Antibody side chains at the surface of a DUF3219 family protein

The site on this DUF3219 family protein from Bacillaceae poses a problem of mixed chemistry. Across helix, strand and loop, it presents tyrosines and aliphatic side chains among threonines and basic residues, so a binder has to cover nonpolar surface while leaving polar groups a partner or access to water. The binders here are antibody Fv fragments that have never been made or tested, and their structures and binding effects are all predictions.

Target sequence: MGSQLVLDGQSILLKSIDIKQVEGKMRISAEFNVISEKYHEITTLLYKGIFDIEIPEAEIAFRGKIIEYSTSVTNLYKSDQVGVFKVDFLEEKE

Starting design: VH: QITLKESGPTLVKPTQTLTLTCTVSGFSLTSYYMHWIRQPPGKALEWLGVIDPDGIPIYNAAFMSRLTITKDNSKNQVVLTMNNMDPVDTATYYCARKEIEEVGLHYWGQGTLVTVSS VL: DIQMTQSPSSLSASVGDRVTITCKASQDIRTFLAWYQQKPGKAPKLLIYDASKRFTGVPDRFSGSGYGTDFTFTISSLQPEDIATYFCQQEYSLPLTFGQGTKLEIK

The two are predicted to dock like this:
Amino acid sequence: MGSQLVLDGQSILLKSIDIKQVEGKMRISAEFNVISEKYHEITTLLYKGIFDIEIPEAEIAFRGKIIEYSTSVTNLYKSDQVGVFKVDFLEEKE
Amino acid sequence: QITLKESGPTLVKPTQTLTLTCTVSGFSLTSYYMHWIRQPPGKALEWLGVIDPDGIPIYNAAFMSRLTITKDNSKNQVVLTMNNMDPVDTATYYCARKEIEEVGLHYWGQGTLVTVSS
Amino acid sequence: DIQMTQSPSSLSASVGDRVTITCKASQDIRTFLAWYQQKPGKAPKLLIYDASKRFTGVPDRFSGSGYGTDFTFTISSLQPEDIATYFCQQEYSLPLTFGQGTKLEIK
Repeated sequence: MGSQLVLDGQSILLKSIDIKQVEGKMRISAEFNVISEKYHEITTLLYKGIFDIEIPEAEIAFRGKIIEYSTSVTNLYKSDQVGVFKVDFLEEKE
Repeated sequence: QITLKESGPTLVKPTQTLTLTCTVSGFSLTSYYMHWIRQPPGKALEWLGVIDPDGIPIYNAAFMSRLTITKDNSKNQVVLTMNNMDPVDTATYYCARKEIEEVGLHYWGQGTLVTVSS
Repeated sequence: DIQMTQSPSSLSASVGDRVTITCKASQDIRTFLAWYQQKPGKAPKLLIYDASKRFTGVPDRFSGSGYGTDFTFTISSLQPEDIATYFCQQEYSLPLTFGQGTKLEIK
């Protein structure tokens, strides 16, 4: 069973997750697969760049922003592709 | 100083393919989302698509069957290709840079008018 | 797609007047809303981002407010150089969508 990452109420099944604190802020490094059929949905979600983030398994909830991301495939609009997304989030504090 | 400039043909015949280039300076394309947006004369802006720092495009569903956005980081260029042009595609085409951390498109090119007619 | 409905479509006001333009989103977009000024033949200029924050160099007579679906843009004291079209844009979800614009003239 993989952990789930919830971004503004939308769940993503994770391959891996690394959770730490950096200078008093939560930092999440998440990795997950995106199939071609879900490409548009996932990328339009990630575009927002800032989210109410939840990791239910770890009872973590915070508001955070994307500070880095990368992917293994550049054109997932082509059918029958699987991309690996790596996304880092940093907690937003006042 | 951050600059964006669109270039390409100003007149295209129906059914032809449009290719526009956005040339940037003052920042790295590896760090920002780059958008293509158009404005038909006298009408609202229409979003066409965006390309992310890694070169991953996201297209407006209304255009995705005929739209390609690519970039060349070493040339500081973002390229829009739109197939099968029609007179309704007559518009001013803009490229714009998204700030990763904030809502809004902070930097825009001057735009280029593309007329599609026989 | 999120529809952005802007009103009024045009208005005419005198120098010194308070001007208010509204924008309504077809669904909750929280504060993912920007306001732009566009003069004829020019690219849009960002004025307000994140619903209420002024972009660098924007005069403090320009302001924005709102949360969710109902947003307001205000020019507290209209100046001659404020003749332009003003429009909102949501950035909550792709595709980005824009209001149809409000053409502002000074009488």

Numbering is sequential along each chain. H: and L: mark the binder's heavy and light chains, and unprefixed residues belong to the target. Each mutant is built from and compared with the working design, the best so far.

1. H:Y33D/H:I56T replaces a CDR-H1 ring that lies against Y47 and a CDR-H2 isoleucine that meets Y39 and T71. Set against the starting design, this mutant is a weaker predicted binder and is dropped. Its pose is too uncertain to assign contacts. Both replacements trade nonpolar bulk for smaller polar groups, so lost packing at either position could be responsible.

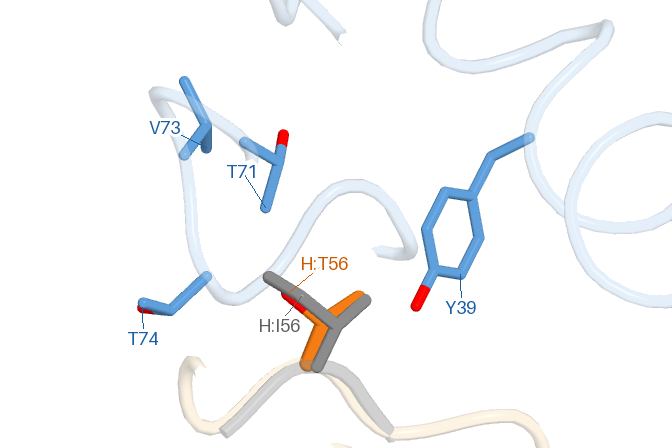
H:I56T is overlaid on the earlier pose near Y39, T71, V73 and T74, with the old side chain gray, the new one orange and target residues blue. Throughout, dashed lines are the polar contacts of just the one model drawn; only those that persist from model to model count as bonds in the text.

2. H:Y33E/H:I56V puts glutamate in place of the ring beside Y47 and trims one carbon from the side chain on Y39 and T71. The predicted effect on binding is detrimental. No reliable pose emerges. Valine is a conservative choice, which makes the exchange of ring for charge the likelier cause, although the two are not separated.

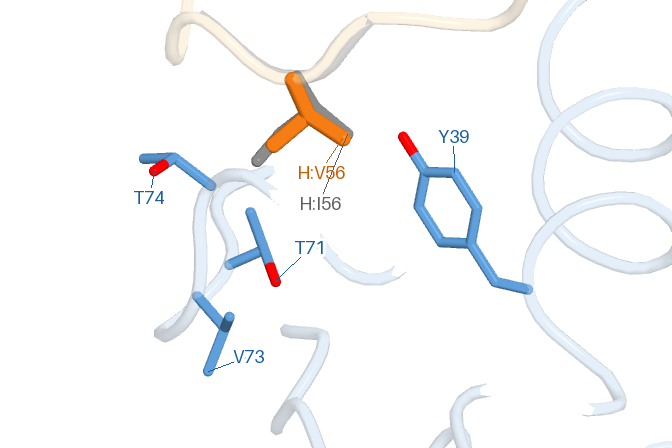
H:I56V is overlaid on the earlier pose near Y39, T71, V73 and T74.

3. H:Y59I changes a CDR-H2 tyrosine that rests on Y77 and hydrogen-bonds to it through the binder's backbone. Given this replacement, the binder is predicted to bind no differently, and the working design stands. The isoleucine cannot be placed with confidence, but the result suggests that an aromatic ring is dispensable here.

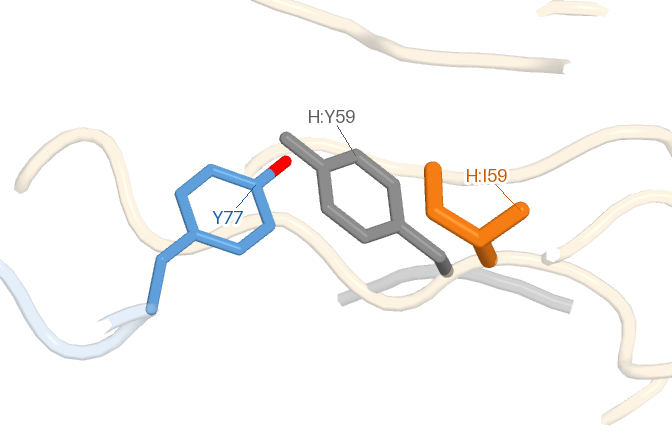
H:Y59I is shown with Y77.

4. H:Y59W/H:I100L enlarges that same partner of Y77 and moves the branch point of a CDR-H3 residue that grazes I66. Carrying both, the binder is expected to bind like the working design, and neither is kept. H:L100 settles against I66 and I67, while H:W59 only brushes Y77. Nearby, H:P53 gains Y69, H:I56 exchanges Y39 and T71 for T43 and L76, and H:P57 loses its backbone hydrogen bond to Y39. These gains and losses may cancel.

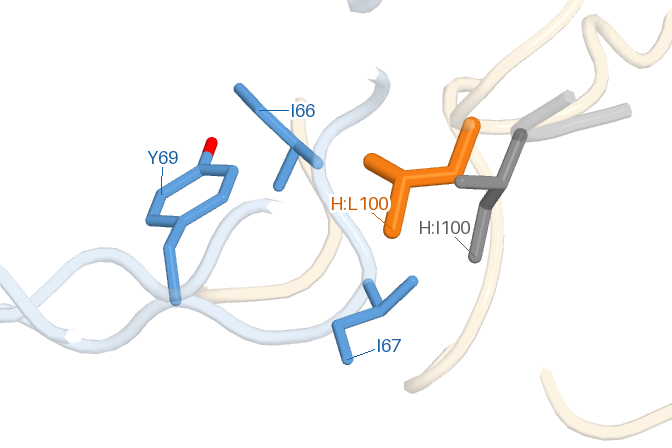
H:I100L is shown with I66, I67 and Y69.

5. L:R30H/L:L94T alters a CDR-L1 arginine that forms salt bridges with target D8 and D52 while lying near R63, and a CDR-L3 leucine that covers T44 and Y47. This mutant is a weaker modelled binder than the working design. With no dependable pose, the cause stays open. Threonine offers Y47 less nonpolar surface, a plausible cost that cannot be separated from the histidine's effect.

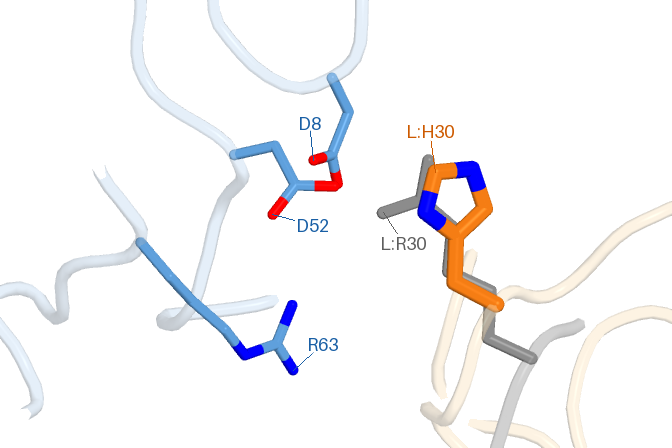
L:R30H is shown with target D8, D52 and R63.

6. H:E101A shortens a CDR-H3 glutamate that lies along K65 and forms a salt bridge with it. The computed effect on binding is favorable, and this mutant becomes the working design. Alanine fits against G49, I50 and K65, while L:F32 loses its contact with I50. A carboxylate is costly to strip of water, and the salt bridge may not repay that cost where a methyl group can sit closely instead.

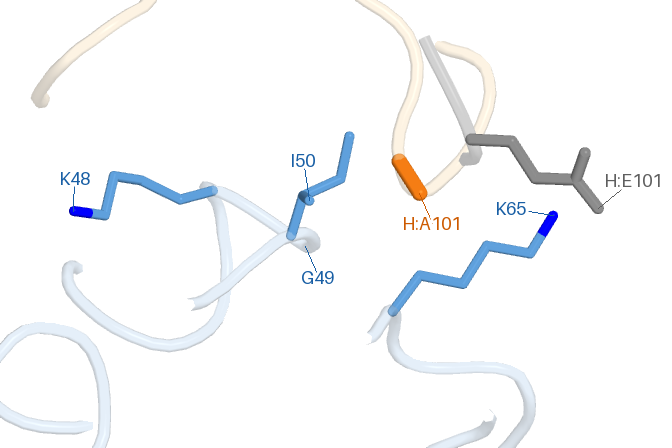
H:E101A is shown with K48, G49, I50 and K65.

7. H:D54N/L:S93D neutralizes a CDR-H2 aspartate that touches S70 and hydrogen-bonds to T71, including its backbone, and adds a charge at a CDR-L3 position with no steady target contact. Given this pair, the binder is predicted to bind better, so both are carried forward. H:N54 hydrogen-bonds to the backbone of Y69, L:D93 grazes T44, and H:Y33 loses packing against Y69. An amide can donate hydrogen bonds as well as accept them, which may suit this strand, but either replacement could supply the gain.

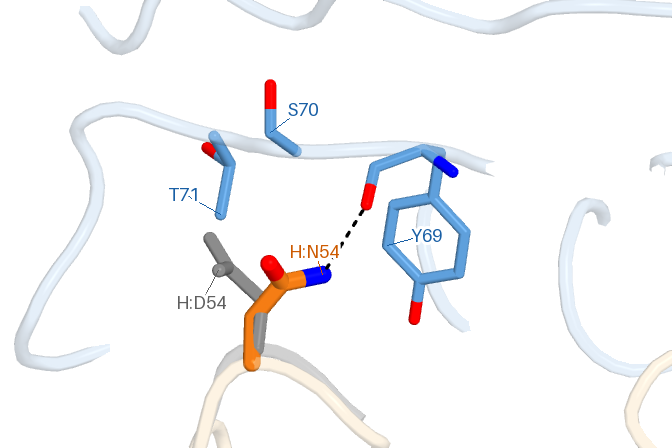
H:D54N is shown with Y69, S70 and T71.

8. H:L105F/L:Y92A enlarges a CDR-H3 leucine at the fringe of Y47 and removes a CDR-L3 ring that lies against K48. Carrying these, the binder is predicted to bind far worse than the working design. The complex has no trustworthy pose. Phenylalanine may crowd the residues around Y47, alanine may leave the aliphatic stem of K48 uncovered, or both may contribute.

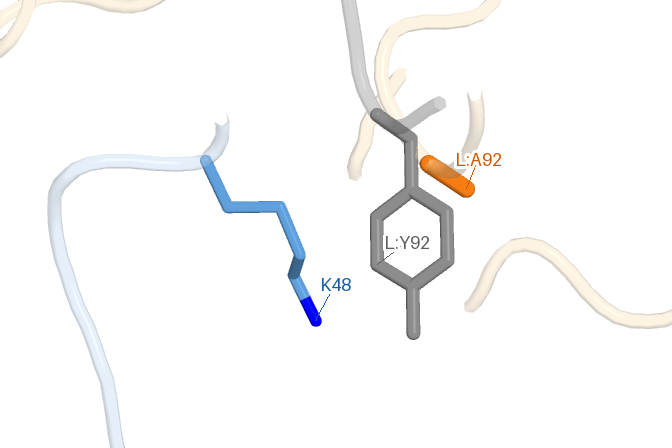
L:Y92A is shown with K48.

9. H:H35V/H:K98M changes two neighbors of Y47: a CDR-H1 histidine that touches and hydrogen-bonds to it, and a CDR-H3 lysine that lies against it. Set against the working design, this mutant is a far weaker predicted binder. Its contacts cannot be read reliably. Neither new side chain is a good hydrogen-bond partner, so the pair probably makes the surroundings of the Y47 hydroxyl too nonpolar.

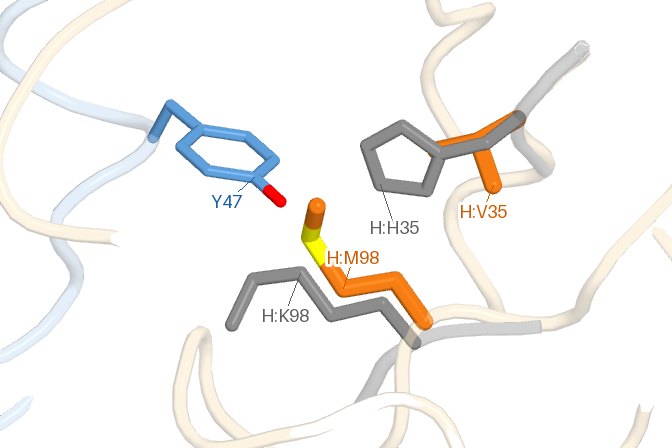
H:H35V/H:K98M is overlaid on the earlier pose beside Y47.

10. H:L105F/L:R30Q combines phenylalanine at the leucine bordering Y47 with glutamine at the arginine that pairs with target D8 and D52 near R63. The modelled effect on binding is strongly detrimental, and no clear pose results. H:L105F is now common to two large losses, which casts suspicion on extra bulk there, though it is not tested alone.

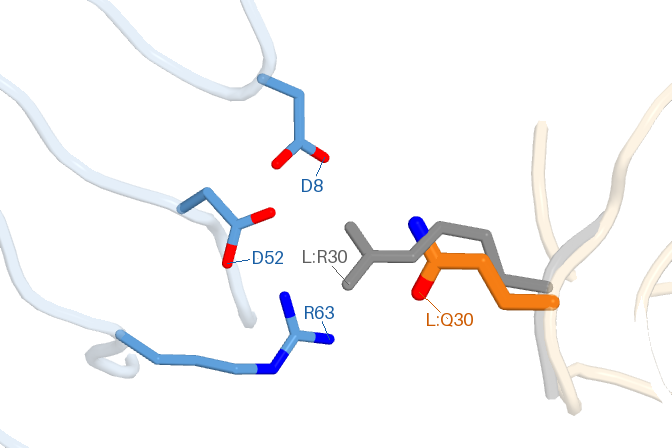
L:R30Q is shown with target D8, D52 and R63.

11. H:P57F places an aromatic ring at a CDR-H2 proline that only skims L76 and Y77. With this replacement, the binder is expected to bind much as before, so proline stays. The phenylalanine lies against Y77, and H:N54 gains contact with S70 and T71. The added contacts bring no evident benefit, perhaps because the loop gives up the rigidity of proline.

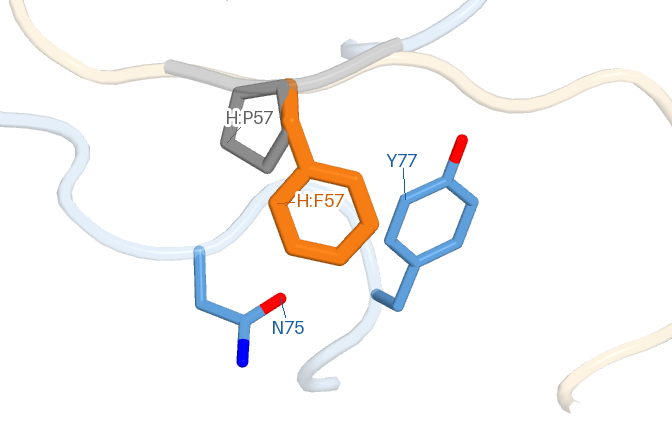
H:P57F is shown with N75 and Y77.

12. H:N54E/H:I58T replaces the asparagine bonded to the Y69 backbone and a CDR-H2 isoleucine resting on T43. Carrying both, the binder is expected to bind worse than the working design. H:E54 touches S70 but lacks the backbone bond, and H:T58 makes only glancing contact with target H40, T43, T44 and Y77. H:Y33 also loses a hydrogen bond to Y69, and H:Y59 lets go of Y77. Together the replacements appear to loosen the fit along CDR-H2.

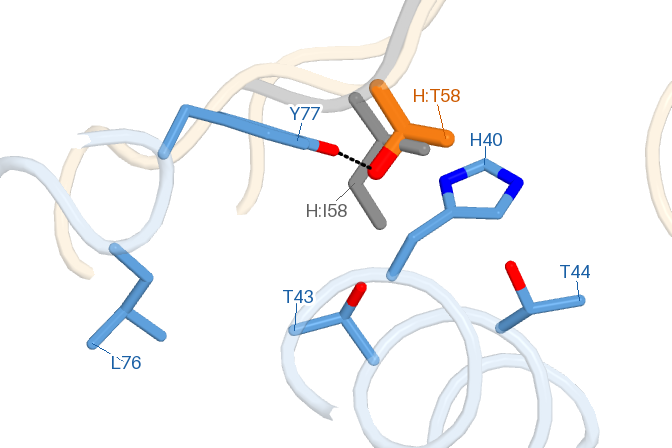
H:I58T is shown with target H40, T43, T44, L76 and Y77.

13. H:Y33F/H:D52N edits two hydrogen-bond partners of Y69: the tyrosine that also lies against Y47, and a CDR-H2 aspartate that sits against Y69 itself. This mutant is a weaker computed binder than the working design. H:F33 touches both target tyrosines but has no hydroxyl to bond with, while H:N52 keeps its hydrogen bond and loses its packing. H:N54 gains contact with S70. The polar arrangement around Y69 seems sensitive to small changes, though either replacement could account for the loss.

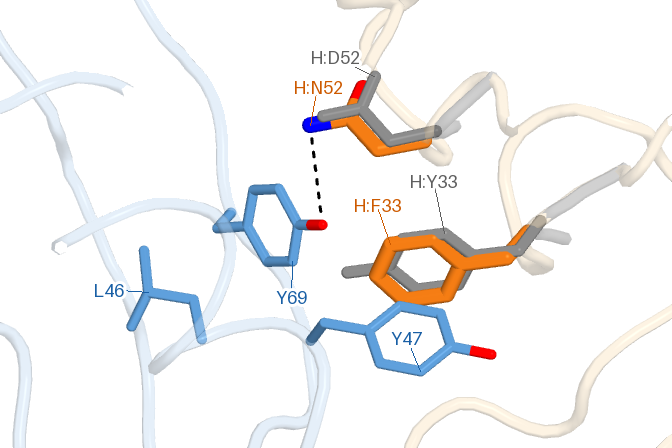
H:Y33F/H:D52N is shown with L46, Y47 and Y69.

14. H:P53L extends a CDR-H2 residue that scarcely reaches Y69. The predicted effect on binding is neutral, and the working design is unchanged. Leucine makes fuller contact with Y69, but the backbone hydrogen bond from H:Y59 to Y77 disappears. A local gain may be offset by a small adjustment further along the loop.

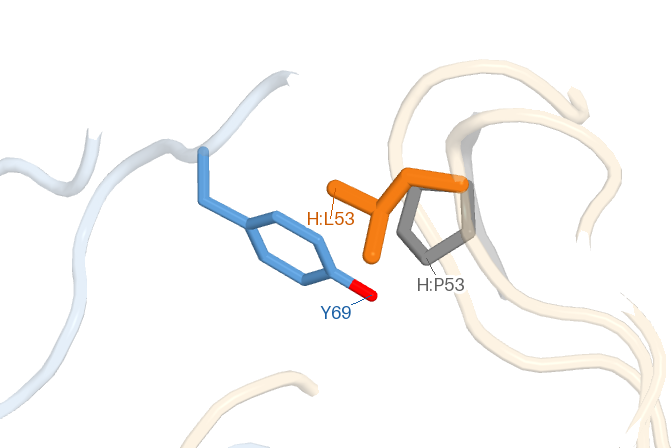
H:P53L is shown with Y69.

15. H:I56E puts a carboxylate at an isoleucine that, in the working design, nestles against V73, T74 and L76. Given this replacement, the binder is predicted to bind far worse. The pose shifts, glutamate retains only a light touch on L76, and both H:Y59 and the framework residue H:M64 lose Y77. This largely nonpolar stretch of target loop probably cannot compensate a charge for the water it would shed.

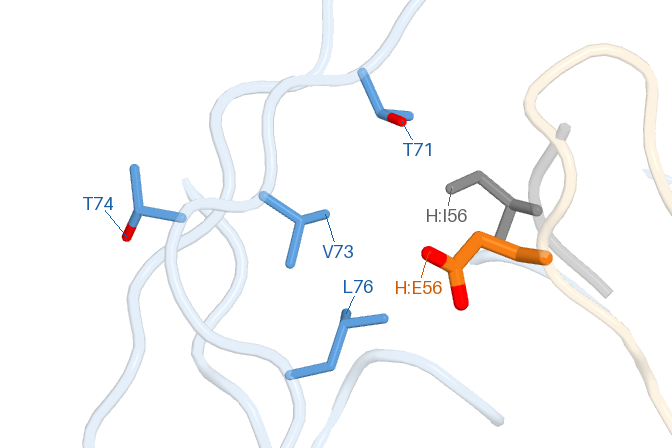
H:I56E is shown with T71, V73, T74 and L76.

16. L:R30N/L:E91D removes the arginine that bridges target D8 and D52 close to the like charge of R63, and shortens a CDR-L3 glutamate that touches and hydrogen-bonds to Y47. Carrying the pair, the binder is predicted to bind better, and it becomes the working design. L:D91 keeps both interactions with Y47, L:N30 gives up the salt bridges and just reaches R63, and H:N54 gains contact with S70. Relief of repulsion from R63 or a shorter, less flexible acid at Y47 could explain the gain.

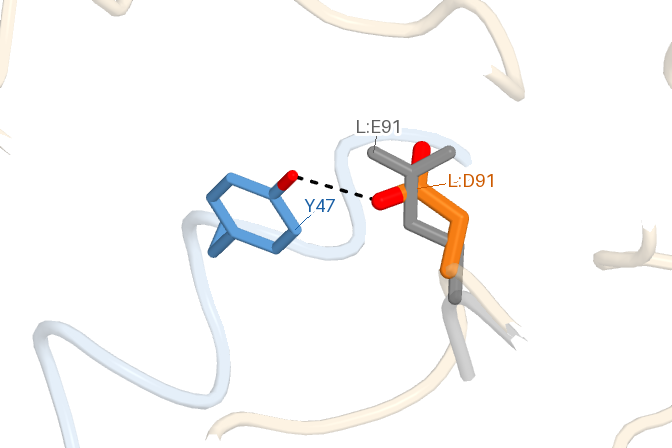
L:E91D is shown with Y47.

17. L:L94R puts a long, charged side chain in place of the leucine covering T44 and Y47. Set against the working design, this mutant is a far weaker predicted binder and is dropped. No pose is dependable enough to show new contacts. Arginine is probably too large and too polar for this spot, a reading consistent with the loss in the mutant containing L:L94T.

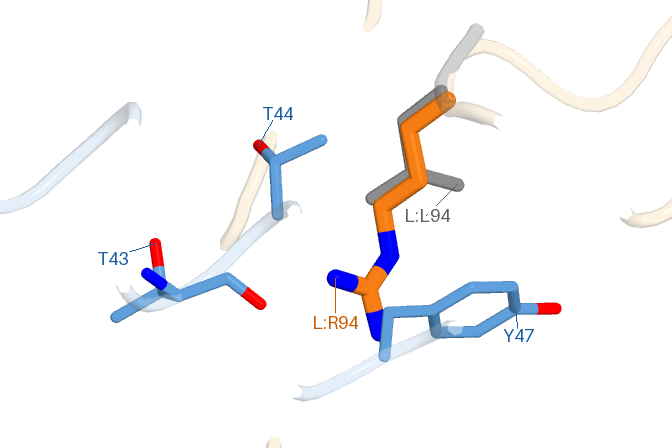
L:L94R is overlaid on the earlier pose near T43, T44 and Y47.

The best design overall is mutant 16, which carries H:D54N/H:E101A/L:R30N/L:E91D/L:S93D. Its predicted binding is far better than that of the starting design, and its interface is modelled with moderate confidence.

Final design: VH: QITLKESGPTLVKPTQTLTLTCTVSGFSLTSYYMHWIRQPPGKALEWLGVIDPNGIPIYNAAFMSRLTITKDNSKNQVVLTMNNMDPVDTATYYCARKEIAEVGLHYWGQGTLVTVSS VL: DIQMTQSPSSLSASVGDRVTITCKASQDINTFLAWYQQKPGKAPKLLIYDASKRFTGVPDRFSGSGYGTDFTFTISSLQPEDIATYFCQQDYDLPLTFGQGTKLEIK

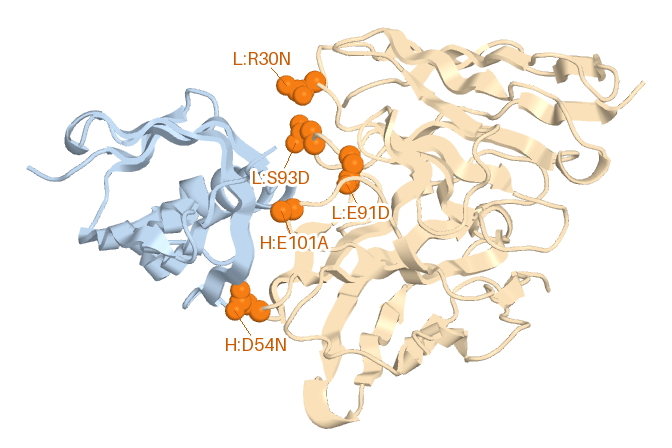
The final complex is shown with the target pale blue, the binder pale orange and the side chains that differ from the start as orange spheres.

The predictions favor a binder that encloses Y47 with both nonpolar surface and polar partners. H:Y33, H:K98, L:L94 and L:L96 lie against it, while H:H35 and L:D91 supply hydrogen bonds. At Y69 they favor a hydroxyl at H:33, an acid at H:52 and an amide at H:54 that reaches the target backbone. Aliphatic side chains suit H:56 beside L76 and H:58 beside T43, and the rings of L:F32 and L:Y92 cover the patch formed by K48 and I50. Alanine at H:101, against G49 and K65, is the only gain traced to a single replacement; preferences drawn from pairs are less certain.

The models tolerate the alternatives tried at H:53, H:57, H:59 and H:100 without rewarding them, and they do not require the salt bridges from H:101 or L:30. They argue most directly against glutamate at H:56 and arginine at L:94, both charges in place of nonpolar packing. On paired evidence, they also disfavor an acid at H:33, extra bulk at H:105 and the removal of polar groups around Y47.